Antibody substitutions against a staphylococcal GRAM domain-containing protein

Target, a GRAM domain-containing protein from Staphylococcus: MEITTNCSLKTFIYRRVSVPGSLTLTNHHLTFASFSLTNSPLNIQIPLEDIKKVKLKKGIFIKSLGIFYNNDWYVFKYFQDDNYNKIYNHLNQKQK

Starting antibody Fv, heavy and light chains: VH: QVQLVQSGAEVKKPGASVKVSCKASGYTIKNLEINWMRQAPGQGLEWMGWILQLFNATTYADKFQGRVTFTLDTSISTAYMELSRLRSDDTAVYYCARALLILKHPVIDKWGQGTLVTVSS VL: DVVMTQSPLSLPVTLGQPASISCRSSQSLLGFDDYNSLHWYLQKPGQSPQLLIYLASNRAWGVPDRFSGSGSGTDFTLKISRVEAEDVGVYYCMQTYFDPDTFGQGTKLEIK

In silico complex, binder last:
């Protein structure tokens, strides 16, 4: 299984900075790869077993997906398609 | 003891460019976000964007995209804002401000004194 | 763009009396970490803005305890328990949760 959506990551070091890239769900990992920062710690691979909380916030115009991992929130927003729903639903089922 | 000292007032013609400097003291300028705001006479505050050298990151508000450039010279602890193709409605006091990182959130806590830029024919 | 709406826009106050300023956001400013990215500034006449309150309810260093902030999500309030002459100026709320950052229109506090 591989589900990809383009979005932006709010950085876990500096919360208001958002970096555009792709978010990919596989069988074992949730991976964010920035479009422009090829050797950055913002390129993150999260083992699904290490995800402690998943939350989706739906504003009127903006959906935000929060992943609690390594004692912090990783926040993805500005999704370019509806694949974020498939990713959320898969991760949320795992939390149950 | 943190200070941001901006360059002096400028008078420009429409179509020109202006470059405002913002010299920081009391901290290492590359490590924290520098925001730029403006305030037209008698009006409220407007955010223009920010630069953070530590991550080589810059954001411009869409309204100014293509006309504004933020740069930083760390050797003299100075930030710059250059606004091109000036119009009369660009007349404003321009502020630089740093954002301190508090609980992983940037919070603007120190502002420069402001630089009046007047654009008139 | 997130619209920040302040009320009132003009606030005449008798010295020593309380004052209250409302700020409403068109979208929730509550983050996943339960902090609201909402800040309050005072611009005294002829001066640059100065930080009063950050993250909705925290007083900045050196700000008197007669200033307090409260609220969450979309509704926020700045209170001054006893207005002093040095409190005159324009108060702005600012959100930093959504790009672009946006300010309220300002509330001009005057002594009557």
């Amino acid at each position: 299984m591989e589900i990809t959506t383009n979005c932006s990551l709010k950085t876990f070091i500096y919360r208001r900075v958002s970096v555009p890239g792709s978010l990919t769900l596989t069988n074992h990992h949730l991976t964010f790869a920035s479009f422009s920062l090829t050797n950055s710690p913002l390129n993150i691979q999260i083992p699904l077993e290490d995800i402690k909380k998943v939350k989706l916030k739906k504003g009127i115009f903006i959906k935000s997906l929060g992943i609690f991992y390594n004692n912090d929130w990783y926040v993805f927003k500005y999704f370019q398609d509806d694949n974020y729903n498939k990713i959320y639903n898969h991760l949320n089922q795992k939390q149950k | 003891q943190v200070q941001l000292v901006q360059s002096g007032a400028e008078v420009k013609k429409p179509g020109a460019s202006v470059k405002v400097s913002c010299k920081a003291s009391g901290y290492t300028i590359k490590n924290l976000e520098i925001n730029w705001m403006r305030q037209a006479p008698g009006q409220g505050l407007e955010w223009m964007g920010w630069i953070l050298q530590l991550f080589n990151a810059t954001t411009y508000a869409d309204k100014f995209q293509g006309r504004v450039t933020f740069t930083l010279d760390t050797s003299i602890s100075t930030a710059y804002m250059e606004l091109s193709r000036l119009r009369s409605d660009d007349t404003a006091v321009y502020y630089c401000a740093r954002a301190l990182l508090i609980l992983k959130h940037p919070v603007i806590d120190k502002w420069g004194q402001g630089t009046l830029v007047t654009v008139s024919s | 763009d997130v619209v920040m709406t302040q009320s009132p826009l003009s606030l005449p106050v008798t010295l020593g009396q309380p004052a209250s300023i409302s700020c409403r956001s068109s979208q929730s400013l509550l983050g996943f970490d339960d902090y609201n990215s909402l800040h309050w500034y005072l611009q005294k006449p002829g001066q640059s803005p100065q930080l009063l309150i950050y993250l909705a309810s925290n007083r900045a260093w050196g700000v008197p305890d007669r200033f307090s902030g409260s609220g969450s999500g979309t509704d926020f309030t700045l209170k001054i328990s006893r207005v002093e002459a040095e409190d005159v100026g324009v108060y702005y709320c600012m959100q930093t949760y959504f790009d672009p950052d946006t300010f309220g229109q300002g509330t001009k506090l005057e002594i009557k």

The site combines a target loop, Phe12 to Val17, with a strand surface that includes Lys55, Lys57, Trp73 and Val75. The heavy chain mainly faces the loop, and the light chain the strands. Numbering is sequential along each chain. Each effect reported here is computed from a predicted structure, and nothing is measured. Every design is compared with the parent, the best design so far.

1. What does threonine do in place of light Phe32, which rests against target Lys55, Lys57, Ser64, Gly66, Trp73 and Val75 and makes a backbone hydrogen bond to Trp73? Prediction: Modelled affinity is far lower, so the starting design remains the parent. The antibody can no longer be placed reliably, probably because a small polar side chain cannot cover this broad surface.

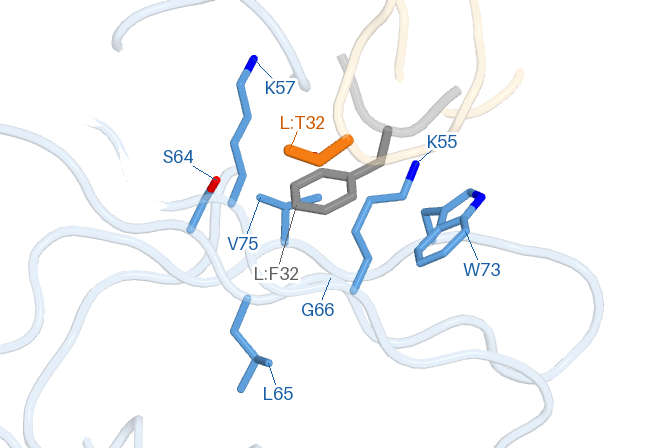
Threonine (orange) in place of light Phe32 (gray), with target residues including Lys55, Lys57, Trp73 and Val75 in blue. Here and below, any dashes link polar atoms that lie close in one sampled model; the text counts only contacts that most of the models share.

2. What follows from proline in place of heavy Leu101 and glutamate in place of both heavy His105 and light Leu30? Leu101 grazes target Ile13, His105 lies against target Arg15, and Leu30 makes a backbone hydrogen bond to target Lys57. Prediction: Expected affinity is higher, and this becomes the parent. Pro101 meets target Tyr14, while the glutamates make only faint contact. Heavy Glu33 gains a hydrogen bond to target Tyr14, and heavy Lys104 one to the backbone of target Phe12. A better fit to the loop may outweigh weaker contact with target Val17 and Lys57, though no substitution is isolated.

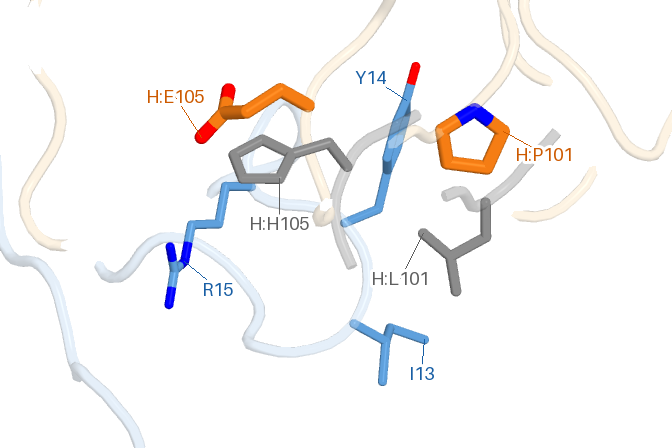
Glutamate and proline in place of heavy His105 and Leu101, beside target Ile13, Tyr14 and Arg15.

3. How do histidine in place of heavy Leu52, tyrosine in place of heavy Phe55 and aspartate in place of light Gly31 fare? Leu52 contacts target Tyr14, Phe55 contacts target Ile13 and Val17, and Gly31 brushes target Lys57. Prediction: The parent stays, as predicted affinity is lower. His52 and Asp31 keep the old contacts, Tyr55 trades Ile13 for Tyr14, and heavy Lys104 loses its bond to target Phe12. A looser hold on the loop may be responsible.

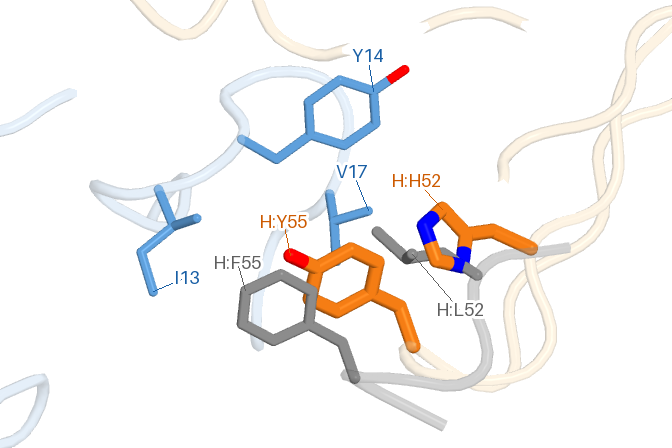
Tyrosine and histidine in place of heavy Phe55 and Leu52, with target Ile13, Tyr14 and Val17.

4. What if the light chain takes leucine in place of Glu30, methionine in place of Tyr97 and isoleucine in place of Asp101? Glu30 skims target Lys57, Tyr97 skims target Lys57 and Lys77, and Asp101 forms a salt bridge with target Arg16. Prediction: Computed affinity is lower, and the parent is kept. Leu30 regains its backbone bond and Met97 hardly reaches the target. Ile101 lies against Arg16 without balancing its charge, a plausible cost even though light Asp99 supplies a new salt bridge.

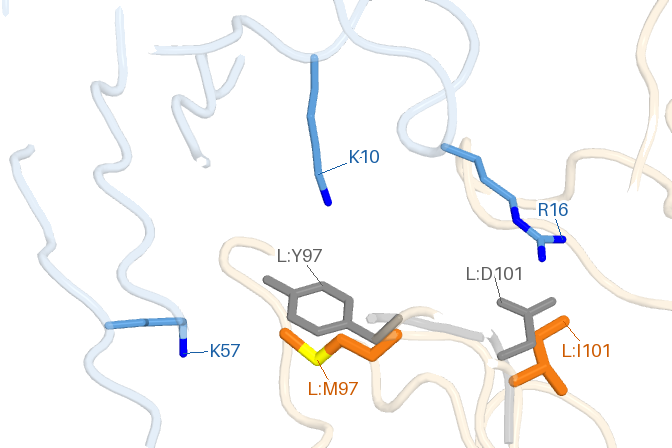
Isoleucine and methionine in place of light Asp101 and Tyr97, with target Lys10, Arg16 and Lys57.

5. What comes of histidine in place of heavy Leu52, aspartate in place of light Gly31 and lysine in place of light Tyr35? Leu52 contacts target Tyr14, Gly31 brushes target Lys57, and Tyr35 has no lasting partner. Prediction: Higher predicted affinity makes this the parent. His52 stays against Tyr14 and Asp31 forms a salt bridge with target Arg15, which may offset the like charge that Lys35 brings nearby. Design 3 shares His52 and Asp31, so the difference lies in adding Lys35, keeping heavy Phe55, or both.

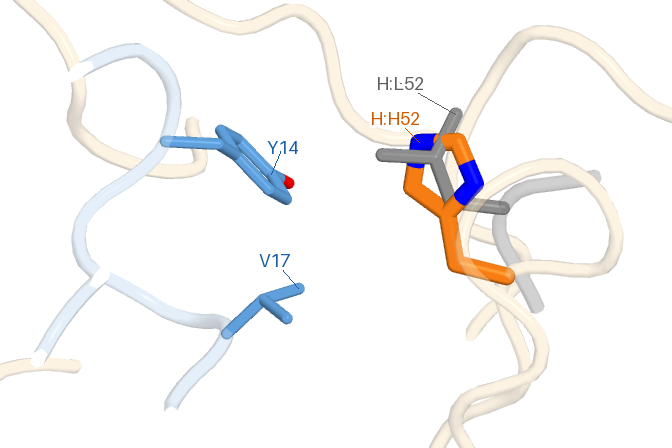
Histidine in place of heavy Leu52, with target Tyr14 and Val17.

6. What happens with tryptophan in place of heavy Asn35, isoleucine in place of heavy His52 and valine in place of light Phe98? Asn35 hydrogen-bonds to target Arg16, His52 contacts target Tyr14, and Phe98 leans on target Ile62. Prediction: Modelled affinity is far lower, and the parent stands. Ile52 keeps Tyr14, but Trp35 has no stable contact and Val98 leaves Ile62. Arg16 loses its salt bridge to heavy Glu33 while gaining light Thr96 and Asp99 as partners. The bulky tryptophan may disturb the arginine's polar setting.

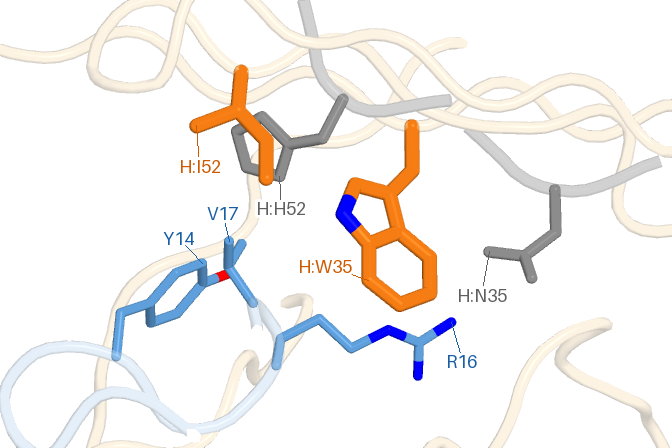
Isoleucine and tryptophan in place of heavy His52 and Asn35, with target Tyr14, Arg16 and Val17.

7. What about methionine in place of heavy Asn35, arginine in place of heavy Pro106 and histidine in place of light Phe98? Asn35 bonds to target Arg16, Pro106 sits against target Tyr14 and Arg16, and Phe98 contacts target Ile62. Prediction: Expected affinity is far lower, leaving the parent unchanged. No dependable arrangement of the complex emerges. Removing a hydrogen-bond partner of Arg16 while adding positive charge beside it is a possible cause.

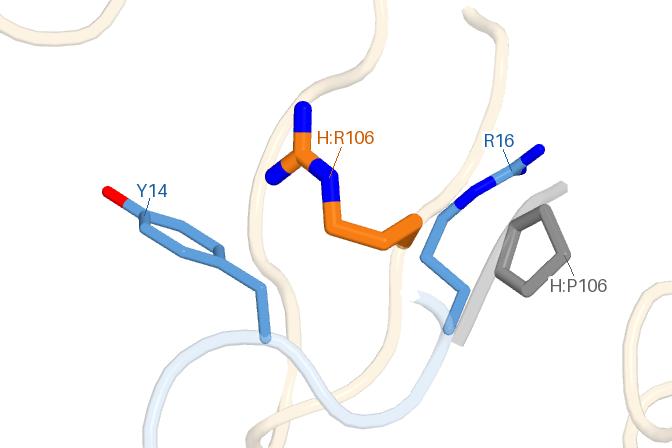
Arginine in place of heavy Pro106, with target Tyr14 and Arg16.

8. What does tyrosine alone do in place of heavy Phe55, which now touches target Ile13, Tyr14 and Val17? Prediction: It gives lower predicted affinity and is dropped. Tyr55 keeps Tyr14 and Val17 but loses Ile13, as in design 3. The added hydroxyl seems poorly suited to this nonpolar patch.

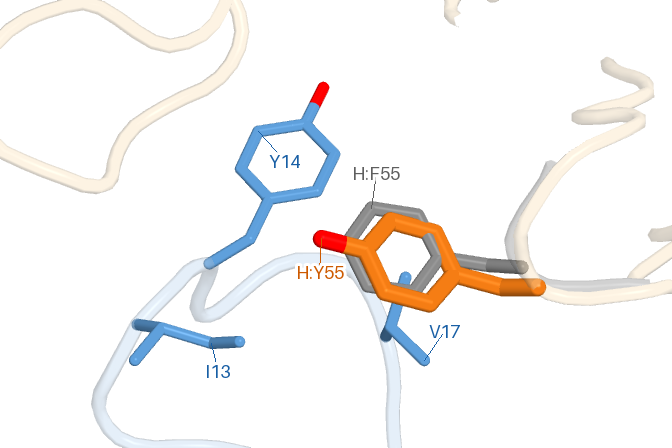
Tyrosine in place of heavy Phe55, with target Ile13, Tyr14 and Val17.

9. How does aspartate fare in place of heavy Pro106, which sits against target Tyr14 and Arg16? Prediction: Computed affinity is far lower, so proline stays. Asp106 keeps Tyr14 and hydrogen-bonds to the backbone of target Arg15, but leaves Arg16. Heavy Glu33 also loses Tyr14, and heavy Phe55 loses target Ile13. Proline's rigid shape probably matters more here than complementary charge.

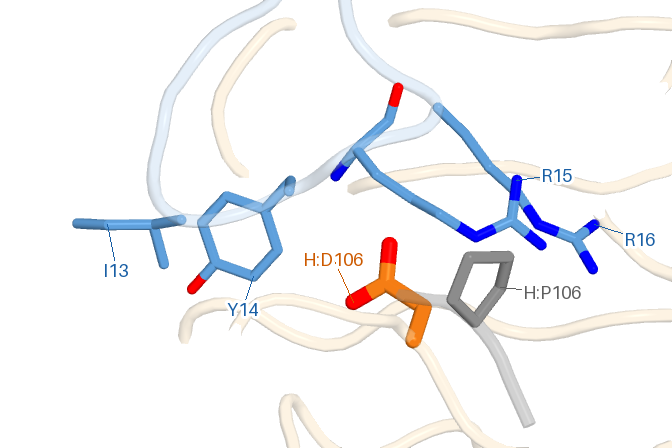
Aspartate in place of heavy Pro106, with target Ile13 through Arg16.

10. What results from tyrosine in place of heavy Phe55, glycine in place of light Asp34 and leucine in place of light Tyr97? Phe55 covers target Ile13, Tyr14 and Val17, Asp34 has no consistent contact, and Tyr97 grazes target Lys10 and Lys57. Prediction: With far lower predicted affinity, this design is set aside. Tyr55 again loses Ile13, neither Gly34 nor Leu97 engages the target, and heavy Lys104 releases target Phe12 and Ile13. The drop exceeds that of design 8, suggesting an added cost from the light substitutions.

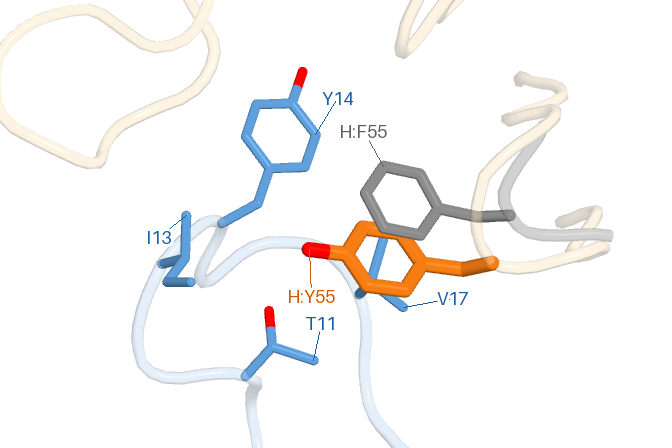
Tyrosine in place of heavy Phe55, with target Thr11, Ile13, Tyr14 and Val17.

11. What is the effect of leucine in place of light Ser37, which has no regular contact with the target? Prediction: Modelled affinity is higher, and leucine joins the parent. Leu37 has no regular contact either, and light Asp31 loses its salt bridge to target Arg15. The contacts do not explain the gain.

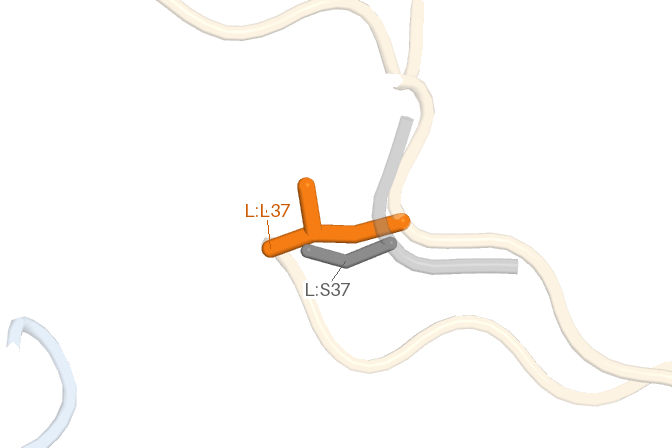
Leucine in place of light Ser37, with no target residue close enough to draw.

12. What is the effect of glycine in place of heavy Asn56, which also lacks a steady target partner? Prediction: Asparagine stays, because predicted affinity is far lower. Gly56 gains no partner, while heavy Phe55 leaves target Ile13 and heavy Lys104 stops packing against target Arg15, although light Gln27 gains target Ile60. Glycine may loosen the loop carrying Phe55.

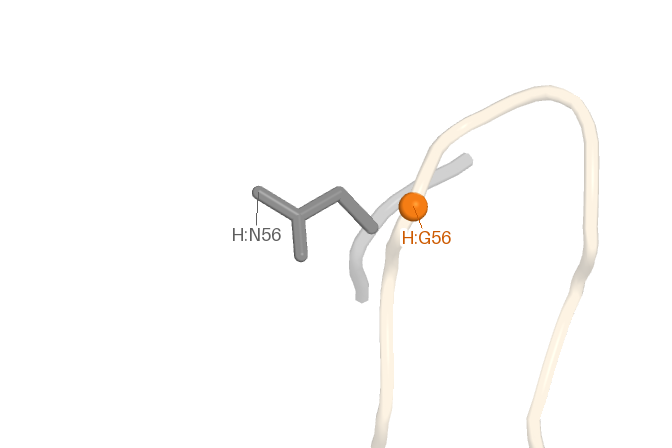
Glycine in place of heavy Asn56, with no target residue close enough to draw.

13. What does aspartate do in place of light Phe32, which holds its original strand contacts plus target Leu65? Prediction: Expected affinity is far lower, and the parent is retained. The complex has no reliable modelled arrangement. A charge complementary to target Lys55 and Lys57 apparently cannot replace the ring's packing.

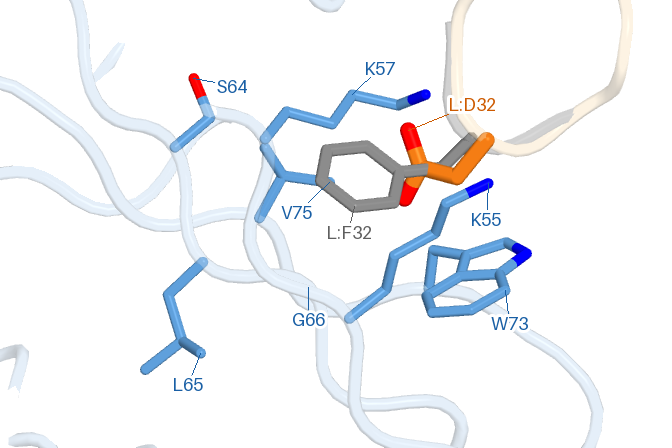
Aspartate in place of light Phe32, laid onto the parent's pose, with target Lys55, Lys57, Trp73 and Val75.

14. And serine in place of light Phe32, with the same strand contacts at stake? Prediction: Again predicted affinity is far lower, and phenylalanine stays. The antibody's placement is uncertain, as with threonine and aspartate, which together suggest that this surface needs a large nonpolar partner.

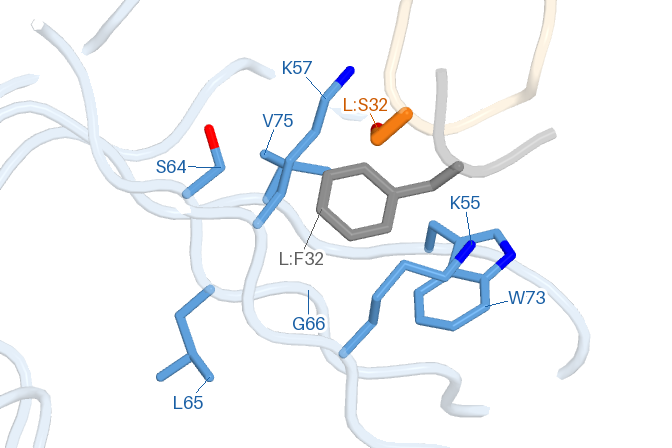
Serine in place of light Phe32, with target Lys55, Lys57, Trp73 and Val75.

15. What follows from leucine in place of heavy His52 and histidine in place of both heavy Glu105 and light Tyr97? His52 contacts target Tyr14, Glu105 lies against target Arg15, and Tyr97 skims target Lys10 and Lys57. Prediction: Computed affinity is lower, so the parent holds. Leu52 and His105 keep those partners, while His97 has none. Heavy Trp50, heavy Phe55 and light Phe98 lose target Val17, Tyr14 and Ile62 respectively, so the cost may be scattered losses in packing.

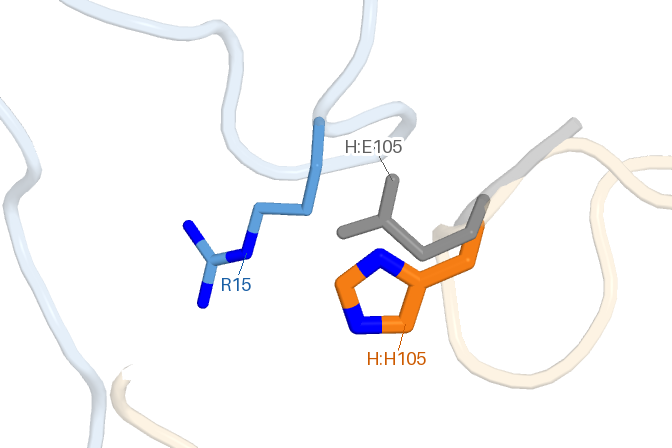
Histidine in place of heavy Glu105, with target Arg15.

16. What if the light chain takes asparagine in place of Gln27, aspartate in place of Glu30 and valine in place of Thr96? Gln27 brushes target Gly59, Ile60 and Ile62, Glu30 makes a backbone hydrogen bond to target Lys57, and Thr96 grazes target Arg16. Prediction: The result is lower predicted affinity, and the parent remains. Asn27 no longer reaches Ile62 and Val96 still grazes Arg16. Asp30 adds a salt bridge to Lys57, and light Asp31 regains one to target Arg15, so the contacts leave the decline unexplained.

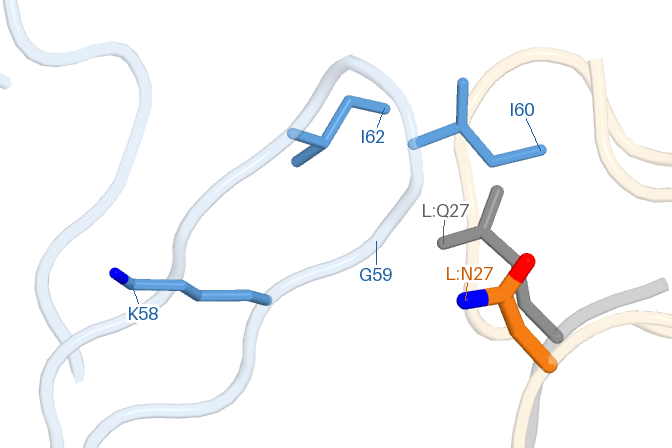
Asparagine in place of light Gln27, with target Lys58, Gly59, Ile60 and Ile62.

The best overall is design 11: VH: QVQLVQSGAEVKKPGASVKVSCKASGYTIKNLEINWMRQAPGQGLEWMGWIHQLFNATTYADKFQGRVTFTLDTSISTAYMELSRLRSDDTAVYYCARALPILKEPVIDKWGQGTLVTVSS VL: DVVMTQSPLSLPVTLGQPASISCRSSQSLEDFDDKNLLHWYLQKPGQSPQLLIYLASNRAWGVPDRFSGSGSGTDFTLKISRVEAEDVGVYYCMQTYFDPDTFGQGTKLEIK

It carries heavy His52, Pro101 and Glu105 with light Glu30, Asp31, Lys35 and Leu37. Its predicted affinity is far higher than the starting design's, and its interface is modelled with moderate confidence.

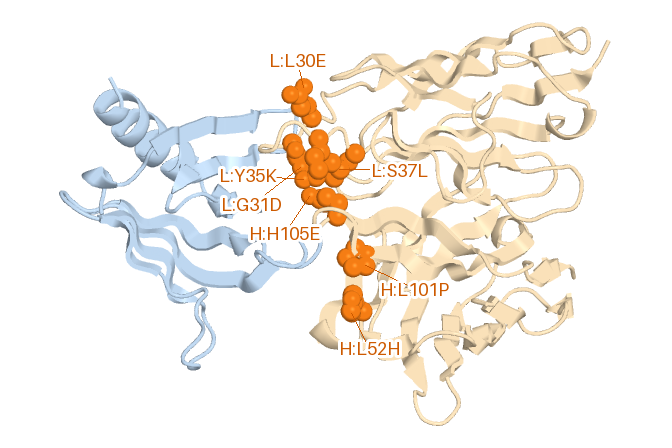
The final complex, with the target pale blue, the antibody pale orange and the substituted side chains as orange spheres.

On the target's strands, the predictions favor a large nonpolar ring at light position 32. Along target Ile13, Tyr14 and Val17, they favor phenylalanine at heavy 55, accompanied by heavy His52 and Pro101, though those two are supported only in combinations. Target Arg16 appears best served by acidic heavy Glu33 and light Asp101, small polar heavy Asn35, and packing from heavy Trp50 and Pro106. Heavy Lys104, never itself varied, links the target loop to target Asp72.

The predictions also favor leucine at light 37 and asparagine at heavy 56, although neither steadily touches the target. They argue against small polar residues at light 32, tyrosine at heavy 55, glycine at heavy 56, charge at heavy 106 and, less certainly, bulk at heavy 35. Extra salt bridges alone are a poor guide to predicted affinity, and preserving the packing on both loop and strands looks the safer course.